Scientist: The target is a bacterial CooT family nickel-binding protein: MCQSNAYLLDSSGDEKLLMEDVSLITPLPDGEVELVGLFGDRLTIKAGIKEMDLLKHRIIMSGTDS

The starting antibody Fv is: VH: QVQLVQSGAEVKKPGASVKVSCKASGYTFTDYYIHWVRQAPGQGLEWMGWINTDSGNTNYAQKFQGRVTMTRDTSISTAYMELSRLRSDDTAVYYCARAELPDSGYFSKYFDYWGQGTLVTVSS VL: DIQMTQSPSSLSASVGDRVTITCRASQSVVKYLNWYQQKPGKAPKLLIYAASTLQSGVPSRFSGSGSGTDFTLTISSLQPEDFATYYCQQDLLDPLTFGQGTKVEIK

Predicted complex (target, then binder):
Amino acid sequence: MCQSNAYLLDSSGDEKLLMEDVSLITPLPDGEVELVGLFGDRLTIKAGIKEMDLLKHRIIMSGTDS
Amino acid sequence: QVQLVQSGAEVKKPGASVKVSCKASGYTFTDYYIHWVRQAPGQGLEWMGWINTDSGNTNYAQKFQGRVTMTRDTSISTAYMELSRLRSDDTAVYYCARAELPDSGYFSKYFDYWGQGTLVTVSS
Amino acid sequence: DIQMTQSPSSLSASVGDRVTITCRASQSVVKYLNWYQQKPGKAPKLLIYAASTLQSGVPSRFSGSGSGTDFTLTISSLQPEDFATYYCQQDLLDPLTFGQGTKVEIK
Repeated sequence: MCQSNAYLLDSSGDEKLLMEDVSLITPLPDGEVELVGLFGDRLTIKAGIKEMDLLKHRIIMSGTDS
Repeated sequence: QVQLVQSGAEVKKPGASVKVSCKASGYTFTDYYIHWVRQAPGQGLEWMGWINTDSGNTNYAQKFQGRVTMTRDTSISTAYMELSRLRSDDTAVYYCARAELPDSGYFSKYFDYWGQGTLVTVSS
Repeated sequence: DIQMTQSPSSLSASVGDRVTITCRASQSVVKYLNWYQQKPGKAPKLLIYAASTLQSGVPSRFSGSGSGTDFTLTISSLQPEDFATYYCQQDLLDPLTFGQGTKVEIK
């Protein structure tokens, strides 16, 4: 089973890997999001979802202005 | 061997402009960003911005927006940083440094090679 | 913007000591954290990138660890040439930001 990878898009248009094989994405207050990986690893970051391309297994995040 | 060679020290009066050059050799110039980082005497490092040497696109730290211009000339593998309306707290060593442009895959903006630094002194 | 705070600001140590420098980010930078060494009058030199990856040509006594917000640079046995100022830097998001530096001095 292939899960999607989450990437952070910066101001240059470049993508940085945040987490491979994301199983859960939970929006949090104050422009944050929690990512949970396939094996339970967790990451909280100031970002929101910009694009999800589920056919390509890619989730593109961008930083939130708060 | 990778090398970044900067122009020599400058002494300027308040209100003037300075243009620092950074000539690259030993690698493909357009495969790397050039970043500019400054260091006031006895102080830490302060990021000023980058130029994508391939596209010419730039991103500046907000503190310098409106005063800094970063350019490049790919025919001579040289990046430039111009800072205008100089004031005494612009006295610093100005460094150029390279960071790899993204390929397909992952990307980091760590600075593996730096220029030797250019001292700019702003005094009346 | 992501603020980077180093601790301590300075330390005195003897040759052979184990030295630990910490860096804290104001928000997660995942593993996008680099360490530099700077000697007076010289440009910074990259030691560690991606939190724990040793740059080519850097002695193995240097190591980096951590992820998220808390990172550590360790010098396992301090040598005379290691007396310098050390900076962490995040490269997750523009503006790229540095810690304020940690000066390592001979006791």

Colleague: All structures and outcomes here are computed, not measured, and real binding may differ.

Scientist: Numbering each chain sequentially, with H: for heavy, L: for light and no prefix for the target, how would you classify phenylalanine in place of L:Leu92?

Colleague: Strongly affinity-reducing, by prediction. This CDR-L3 leucine rests against the target's Leu8, and with phenylalanine no reliable binding arrangement emerges. The rigid ring may fit poorly there.

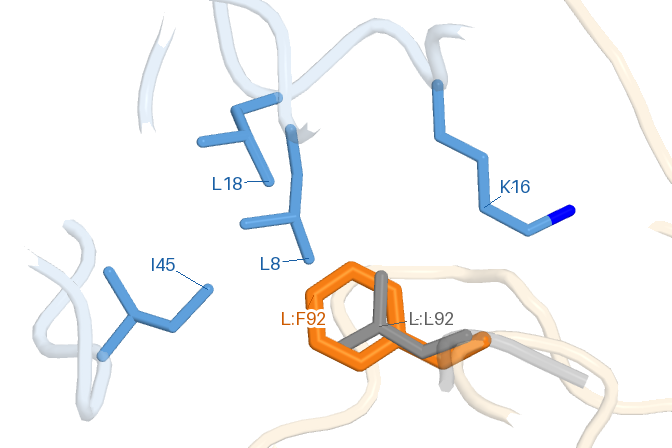
Phenylalanine in place of L:Leu92, with the old side chain gray, the new one orange, and target Leu8, Lys16, Leu18 and Ile45 blue. In every panel, a dashed line is a polar contact in that particular model; the text follows the consensus of the predictions, so the two can differ.

Scientist: Is glutamine in place of L:Asp91 bad news for binding?

Colleague: Yes, predicted binding weakens. The aspartate makes a salt bridge and a backbone hydrogen bond with Lys16. Losing the charge may be responsible, but the variant's placement is too uncertain to tell.

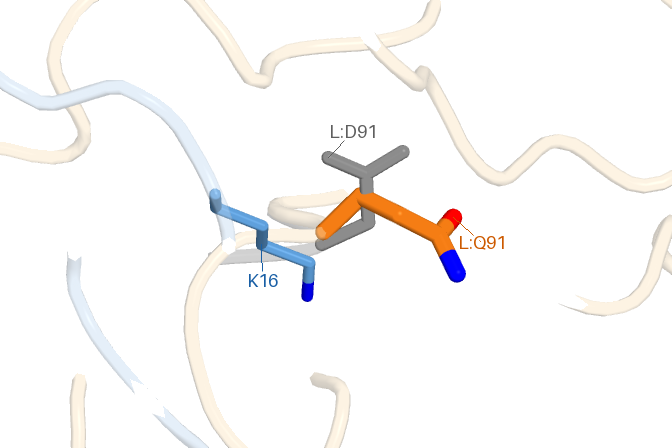
Glutamine in place of L:Asp91, beside target Lys16.

Scientist: Does binding survive aspartate in place of H:Pro102 and proline in place of H:Gly105, both in CDR-H3?

Colleague: Yes, and it is predicted to improve, making this the running best. Position 102 lets go of Asp14, but H:Pro105 lies against Leu17 and forms a backbone-to-backbone hydrogen bond with it, where glycine only grazed Glu15. H:Tyr106 gains a backbone hydrogen bond to Lys16, and H:Phe107 reaches Glu15. Closer pairing with this target strand may outweigh the loss of L:Asp91's salt bridge, though neither edit can be credited alone.

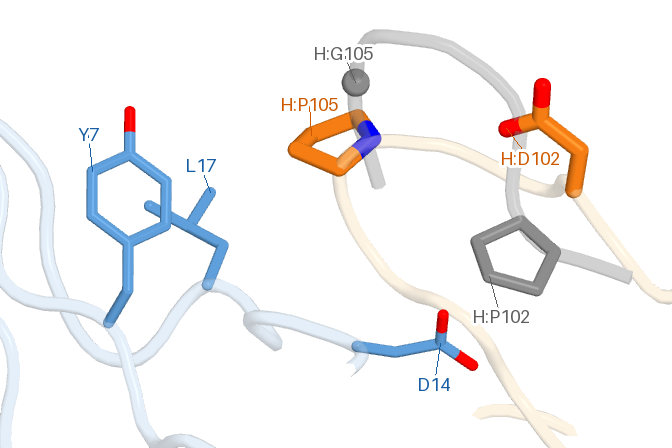
Proline in place of H:Gly105 and aspartate in place of H:Pro102, with target Tyr7, Asp14 and Leu17.

Scientist: Would it bind better or worse with threonine in place of H:Leu101 and lysine in place of H:Asp103?

Colleague: Worse, according to the prediction. Position 101 loses a faint contact with Asp14, and position 103 has no lasting contact either way. The cost may be indirect: H:Lys109 gains a hydrogen bond to Ser12, but H:Tyr33 loses one to Asp14, and the recent gains at H:Tyr106 and H:Phe107 disappear.

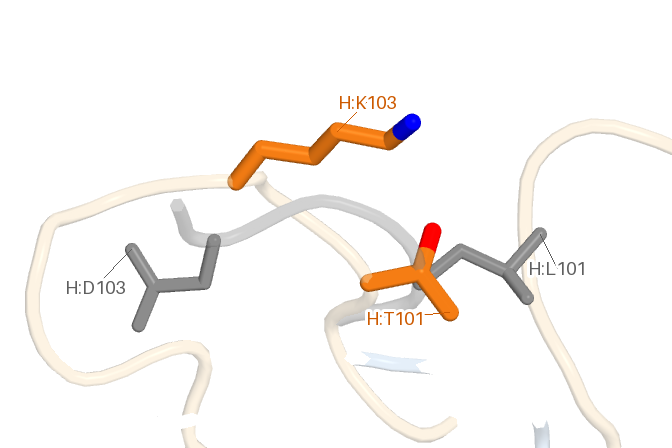
Threonine in place of H:Leu101 and lysine in place of H:Asp103.

Scientist: Where does a variant stand with glutamate in place of H:Tyr106, alanine in place of H:Phe107 and tryptophan in place of L:Leu92?

Colleague: Far behind the running best in predicted binding, with no dependable placement. The two CDR-H3 rings cover the strand from Asp14 to Leu17. Removing them probably strips away packing, while tryptophan may crowd Leu8.

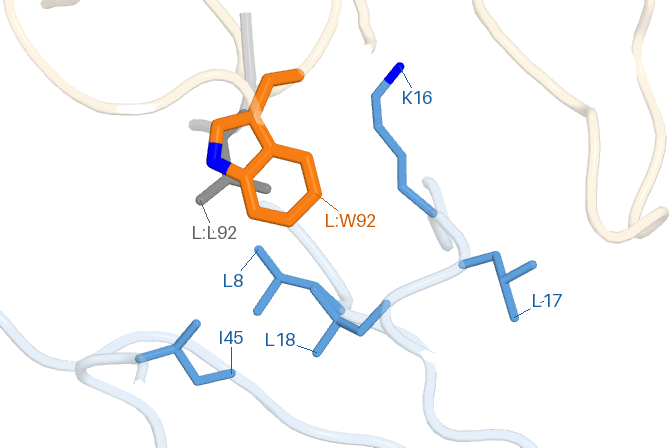
Tryptophan in place of L:Leu92, with target Leu8, Lys16, Leu17, Leu18 and Ile45.

Scientist: Classify arginine in place of H:Tyr33, isoleucine in place of H:Trp50 and proline in place of H:Ser108.

Colleague: Sharply affinity-reducing, as modelled. In CDR-H1, tyrosine hydrogen-bonds to Ser12 and Asp14, whereas arginine bonds only to Ser12's backbone. In CDR-H2, isoleucine merely brushes Ser12, which tryptophan rested against. Proline gives up a faint Lys16 contact, and other CDR-H3 contacts with Asp14, Lys16 and Leu17 go too.

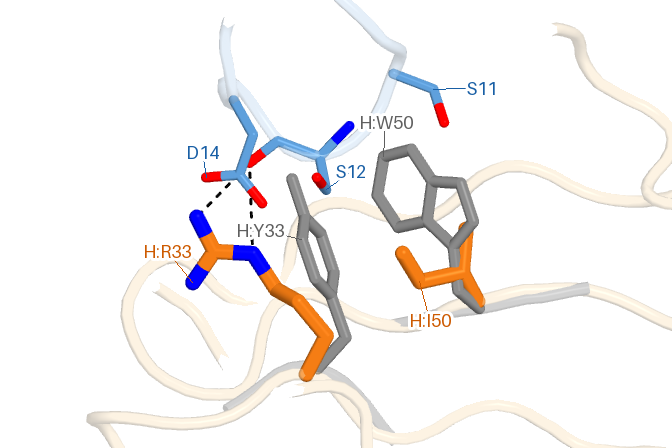
Arginine in place of H:Tyr33 and isoleucine in place of H:Trp50 near target Ser11, Ser12 and Asp14, with the old binder overlaid on the new pose.

Scientist: Are glycine in place of L:Gln27 and aspartate in place of L:Tyr32 bad news?

Colleague: Yes, expected binding falls steeply, and the complex becomes uncertain. In CDR-L1, the glutamine leans on Lys46, while the tyrosine lies along Lys16 and hydrogen-bonds to Leu17's backbone. Aspartate could complement the lysine's charge, but is probably too short to do either of the tyrosine's jobs.

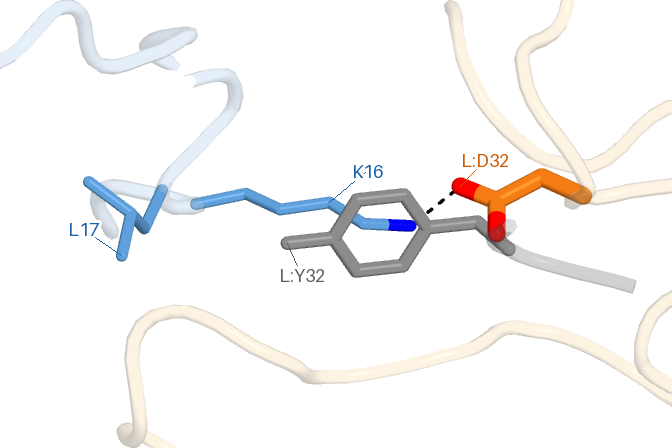
Aspartate in place of L:Tyr32, with target Lys16 and Leu17.

Scientist: Does binding stay intact with isoleucine in place of L:Val30 and phenylalanine in place of L:Tyr32?

Colleague: No, it is predicted to weaken greatly, leaving no trustworthy arrangement. Phenylalanine lacks the hydroxyl for bonding to Leu17's backbone, and isoleucine adds bulk where valine meets Leu43. Either small change could matter.

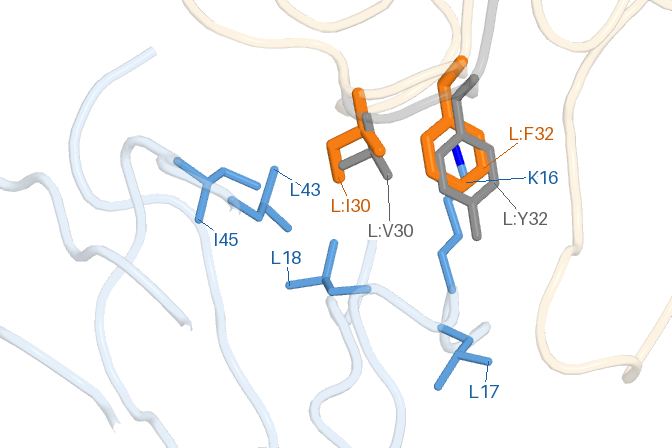
Isoleucine in place of L:Val30 and phenylalanine in place of L:Tyr32, with target Lys16, Leu17, Leu18 and Leu43.

Scientist: Is binding better or worse with leucine in place of H:Ala99, threonine in place of H:Leu101 and lysine in place of H:Asp103?

Colleague: Better, as predicted, and all three edits enter the running best. The latter two were unfavorable as a pair, so the leucine makes the difference here. It only brushes Ser12, where alanine had no lasting contact, suggesting an indirect effect. H:Lys109 now presses against Asp14 and L:Tyr32 against Leu17, while H:Trp50 shifts from Ser12 to Ser11. Hydrogen bonds from H:Tyr33 to Asp14 and H:Asn59 to Ser11 are lost.

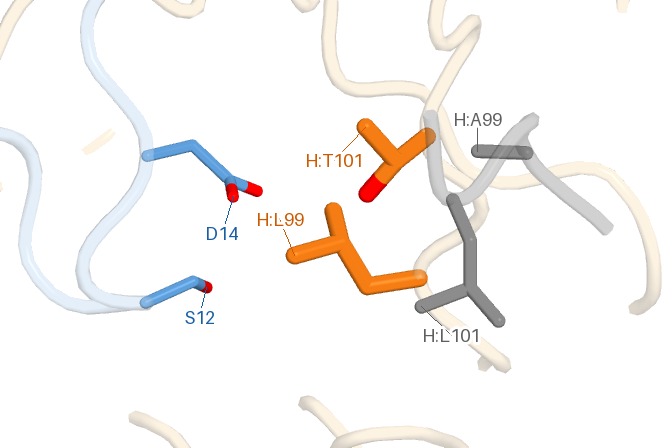
Threonine in place of H:Leu101 and leucine in place of H:Ala99, with target Ser12 and Asp14.

Scientist: Where do tyrosine in place of H:Trp50 and glutamine in place of H:Ser108 leave the binder?

Colleague: Behind the running best in computed binding. Tyrosine trades packing against Ser11 for a hydrogen bond, and glutamine loses serine's light touch on Lys16, although H:Phe107 gains contact with Glu15. Tryptophan's broad ring may be worth more than that bond, but the edits aren't separated.

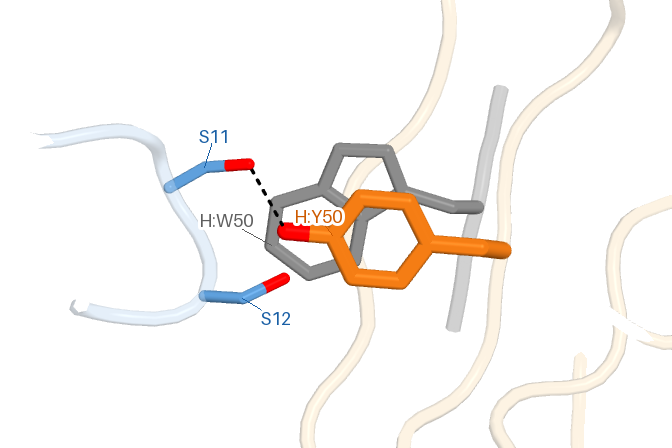
Tyrosine in place of H:Trp50, with target Ser11 and Ser12.

Scientist: How would you classify phenylalanine in place of H:Thr101 and threonine in place of H:Ser108?

Colleague: Neutral for predicted affinity, so neither is kept. Position 101 loses a marginal Asp14 contact, and position 108 still skims Lys16. H:Trp50 and H:Asn59 gain hydrogen bonds to Ser11, and H:Trp50 meets Ser12 again, without evident benefit.

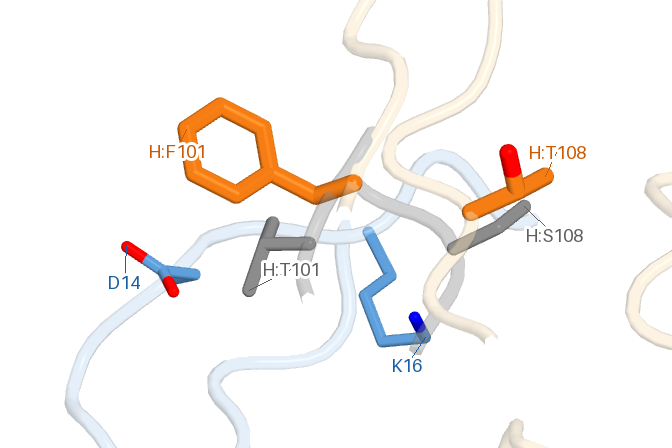
Threonine in place of H:Ser108 and phenylalanine in place of H:Thr101, with target Asp14 and Lys16.

Scientist: Is it bad news to have glycine in place of H:Trp50, glutamine in place of L:Ser28 and phenylalanine in place of L:Leu92?

Colleague: Yes, modelled binding is far weaker, with no settled placement. Glycine removes the ring against Ser11, and phenylalanine, already unfavorable alone, replaces a leucine touching Leu8 and Ile45. The serine only grazed Leu43, and its edit's share is unclear.

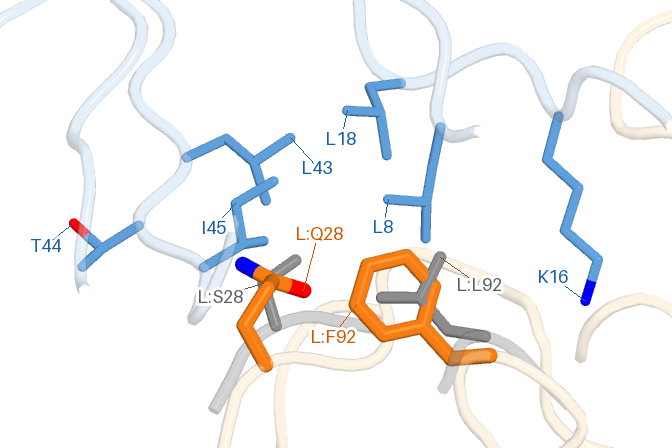
Phenylalanine in place of L:Leu92 and glutamine in place of L:Ser28, with target Leu8, Leu43 and Ile45.

Scientist: Does binding survive tryptophan in place of H:Lys109, threonine in place of L:Asp91 and phenylalanine in place of L:Leu92?

Colleague: No, it is expected to weaken severely, and no clear complex emerges. In the running best, H:Lys109 forms salt bridges with Asp10 and Asp14, and L:Asp91 again pairs with Lys16. Both binder charges vanish, though the phenylalanine alone might explain the drop.

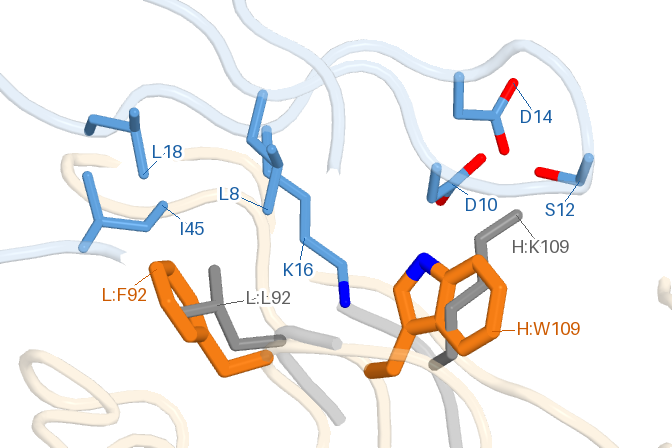
Tryptophan in place of H:Lys109 and phenylalanine in place of L:Leu92, with target Leu8, Asp10, Asp14 and Lys16.

Scientist: Would it bind better or worse with threonine in place of H:Pro105?

Colleague: Better, by prediction, and this becomes the running best. By now the proline only skims Glu15 and Leu17. Threonine makes no lasting contact, and L:Tyr32 loses its packing against Leu17, so the contacts don't explain the gain.

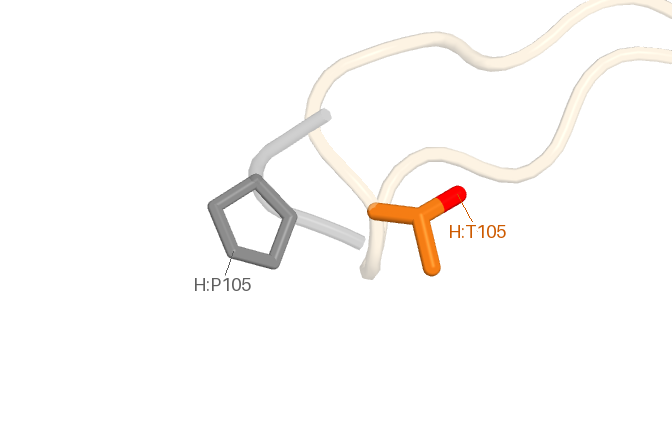
Threonine in place of H:Pro105, with the old binder overlaid on the new pose.

Scientist: Where does a variant stand with arginine in place of H:Phe107 and isoleucine in place of L:Val30?

Colleague: Far behind the running best in predicted binding. Arginine forms a salt bridge with Asp14 but gives up phenylalanine's packing there and its backbone hydrogen bond to Lys16. H:Tyr33 also loses its bond to Ser11's backbone. Isoleucine keeps valine's contacts with Leu18 and Leu43, which points toward the arginine, although both variants carrying this isoleucine fare badly.

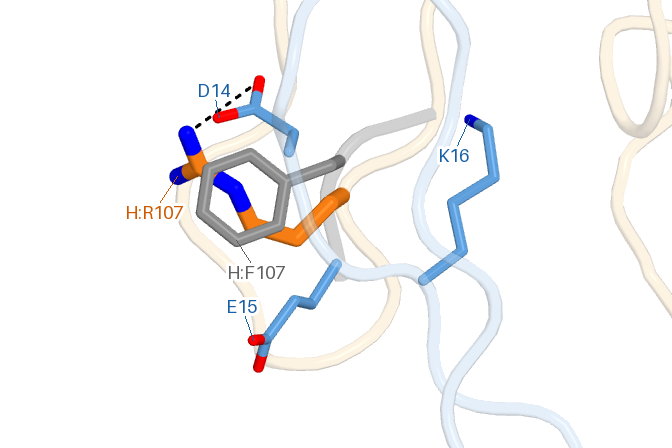
Arginine in place of H:Phe107, with target Asp14, Glu15 and Lys16.

Scientist: Classify asparagine in place of L:Leu92.

Colleague: Strongly affinity-reducing in the prediction, with no reliable placement. Asparagine is near leucine's size but polar, a poor partner for Leu8. Together with the phenylalanine result, this suggests the site needs both a nonpolar surface and leucine's shape.

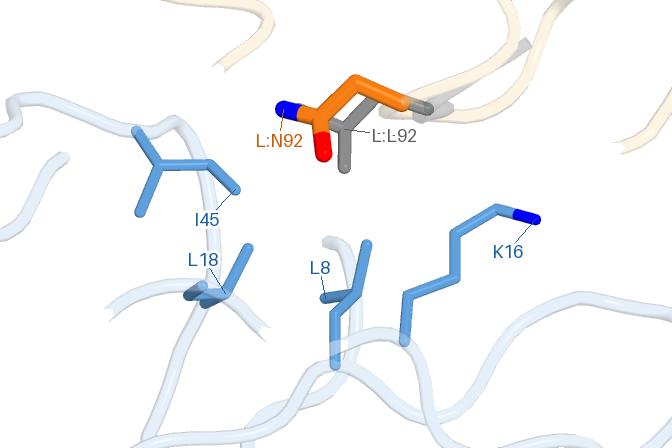
Asparagine in place of L:Leu92, overlaid on the earlier design's pose, with target Leu8, Lys16, Leu18 and Ile45.

Scientist: Which design is best overall?

Colleague: The one carrying H:Leu99, H:Thr101, H:Asp102, H:Lys103 and H:Thr105, all in CDR-H3. Its interface is confidently modelled, and it is predicted to bind far better than the start: VH: QVQLVQSGAEVKKPGASVKVSCKASGYTFTDYYIHWVRQAPGQGLEWMGWINTDSGNTNYAQKFQGRVTMTRDTSISTAYMELSRLRSDDTAVYYCARLETDKSTYFSKYFDYWGQGTLVTVSS VL: DIQMTQSPSSLSASVGDRVTITCRASQSVVKYLNWYQQKPGKAPKLLIYAASTLQSGVPSRFSGSGSGTDFTLTISSLQPEDFATYYCQQDLLDPLTFGQGTKVEIK

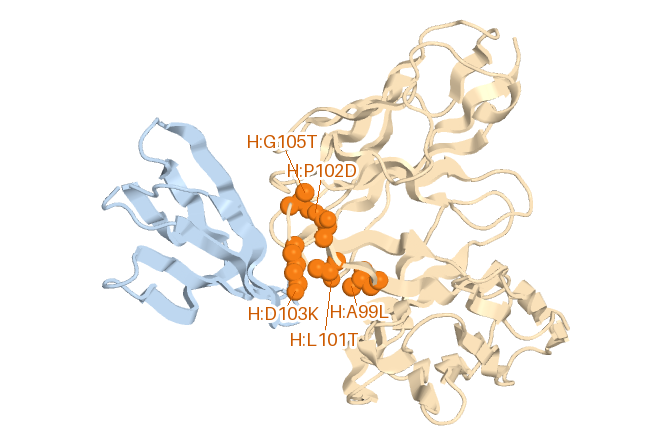
The final complex, with the target pale blue, the binder pale orange and side chains that differ from the start as orange spheres.

Scientist: What does this target want from a binder?

Colleague: The predictions favor aliphatic side chains on its hydrophobic strands: L:Leu92 and L:Leu93 at Leu8 and Ile45, and L:Val30 at Leu18 and Leu43. They favor aromatics along Ser11 to Leu17, namely H:Tyr33, H:Trp50, H:Tyr106, H:Phe107 and L:Tyr32, with H:Tyr33 and L:Tyr32 hydrogen-bonding to the target's backbone. Charges match, with H:Lys109 facing Asp10 and Asp14 and L:Asp91 facing Lys16, while L:Asp94 hydrogen-bonds to Ser11.

They disfavor phenylalanine or asparagine in place of L:Leu92, neutralizing L:Asp91 and, judging from combined edits, replacing the contacting aromatics. The predicted gains come from CDR-H3 positions that end up barely meeting the target, perhaps by adjusting how their neighbors sit against it.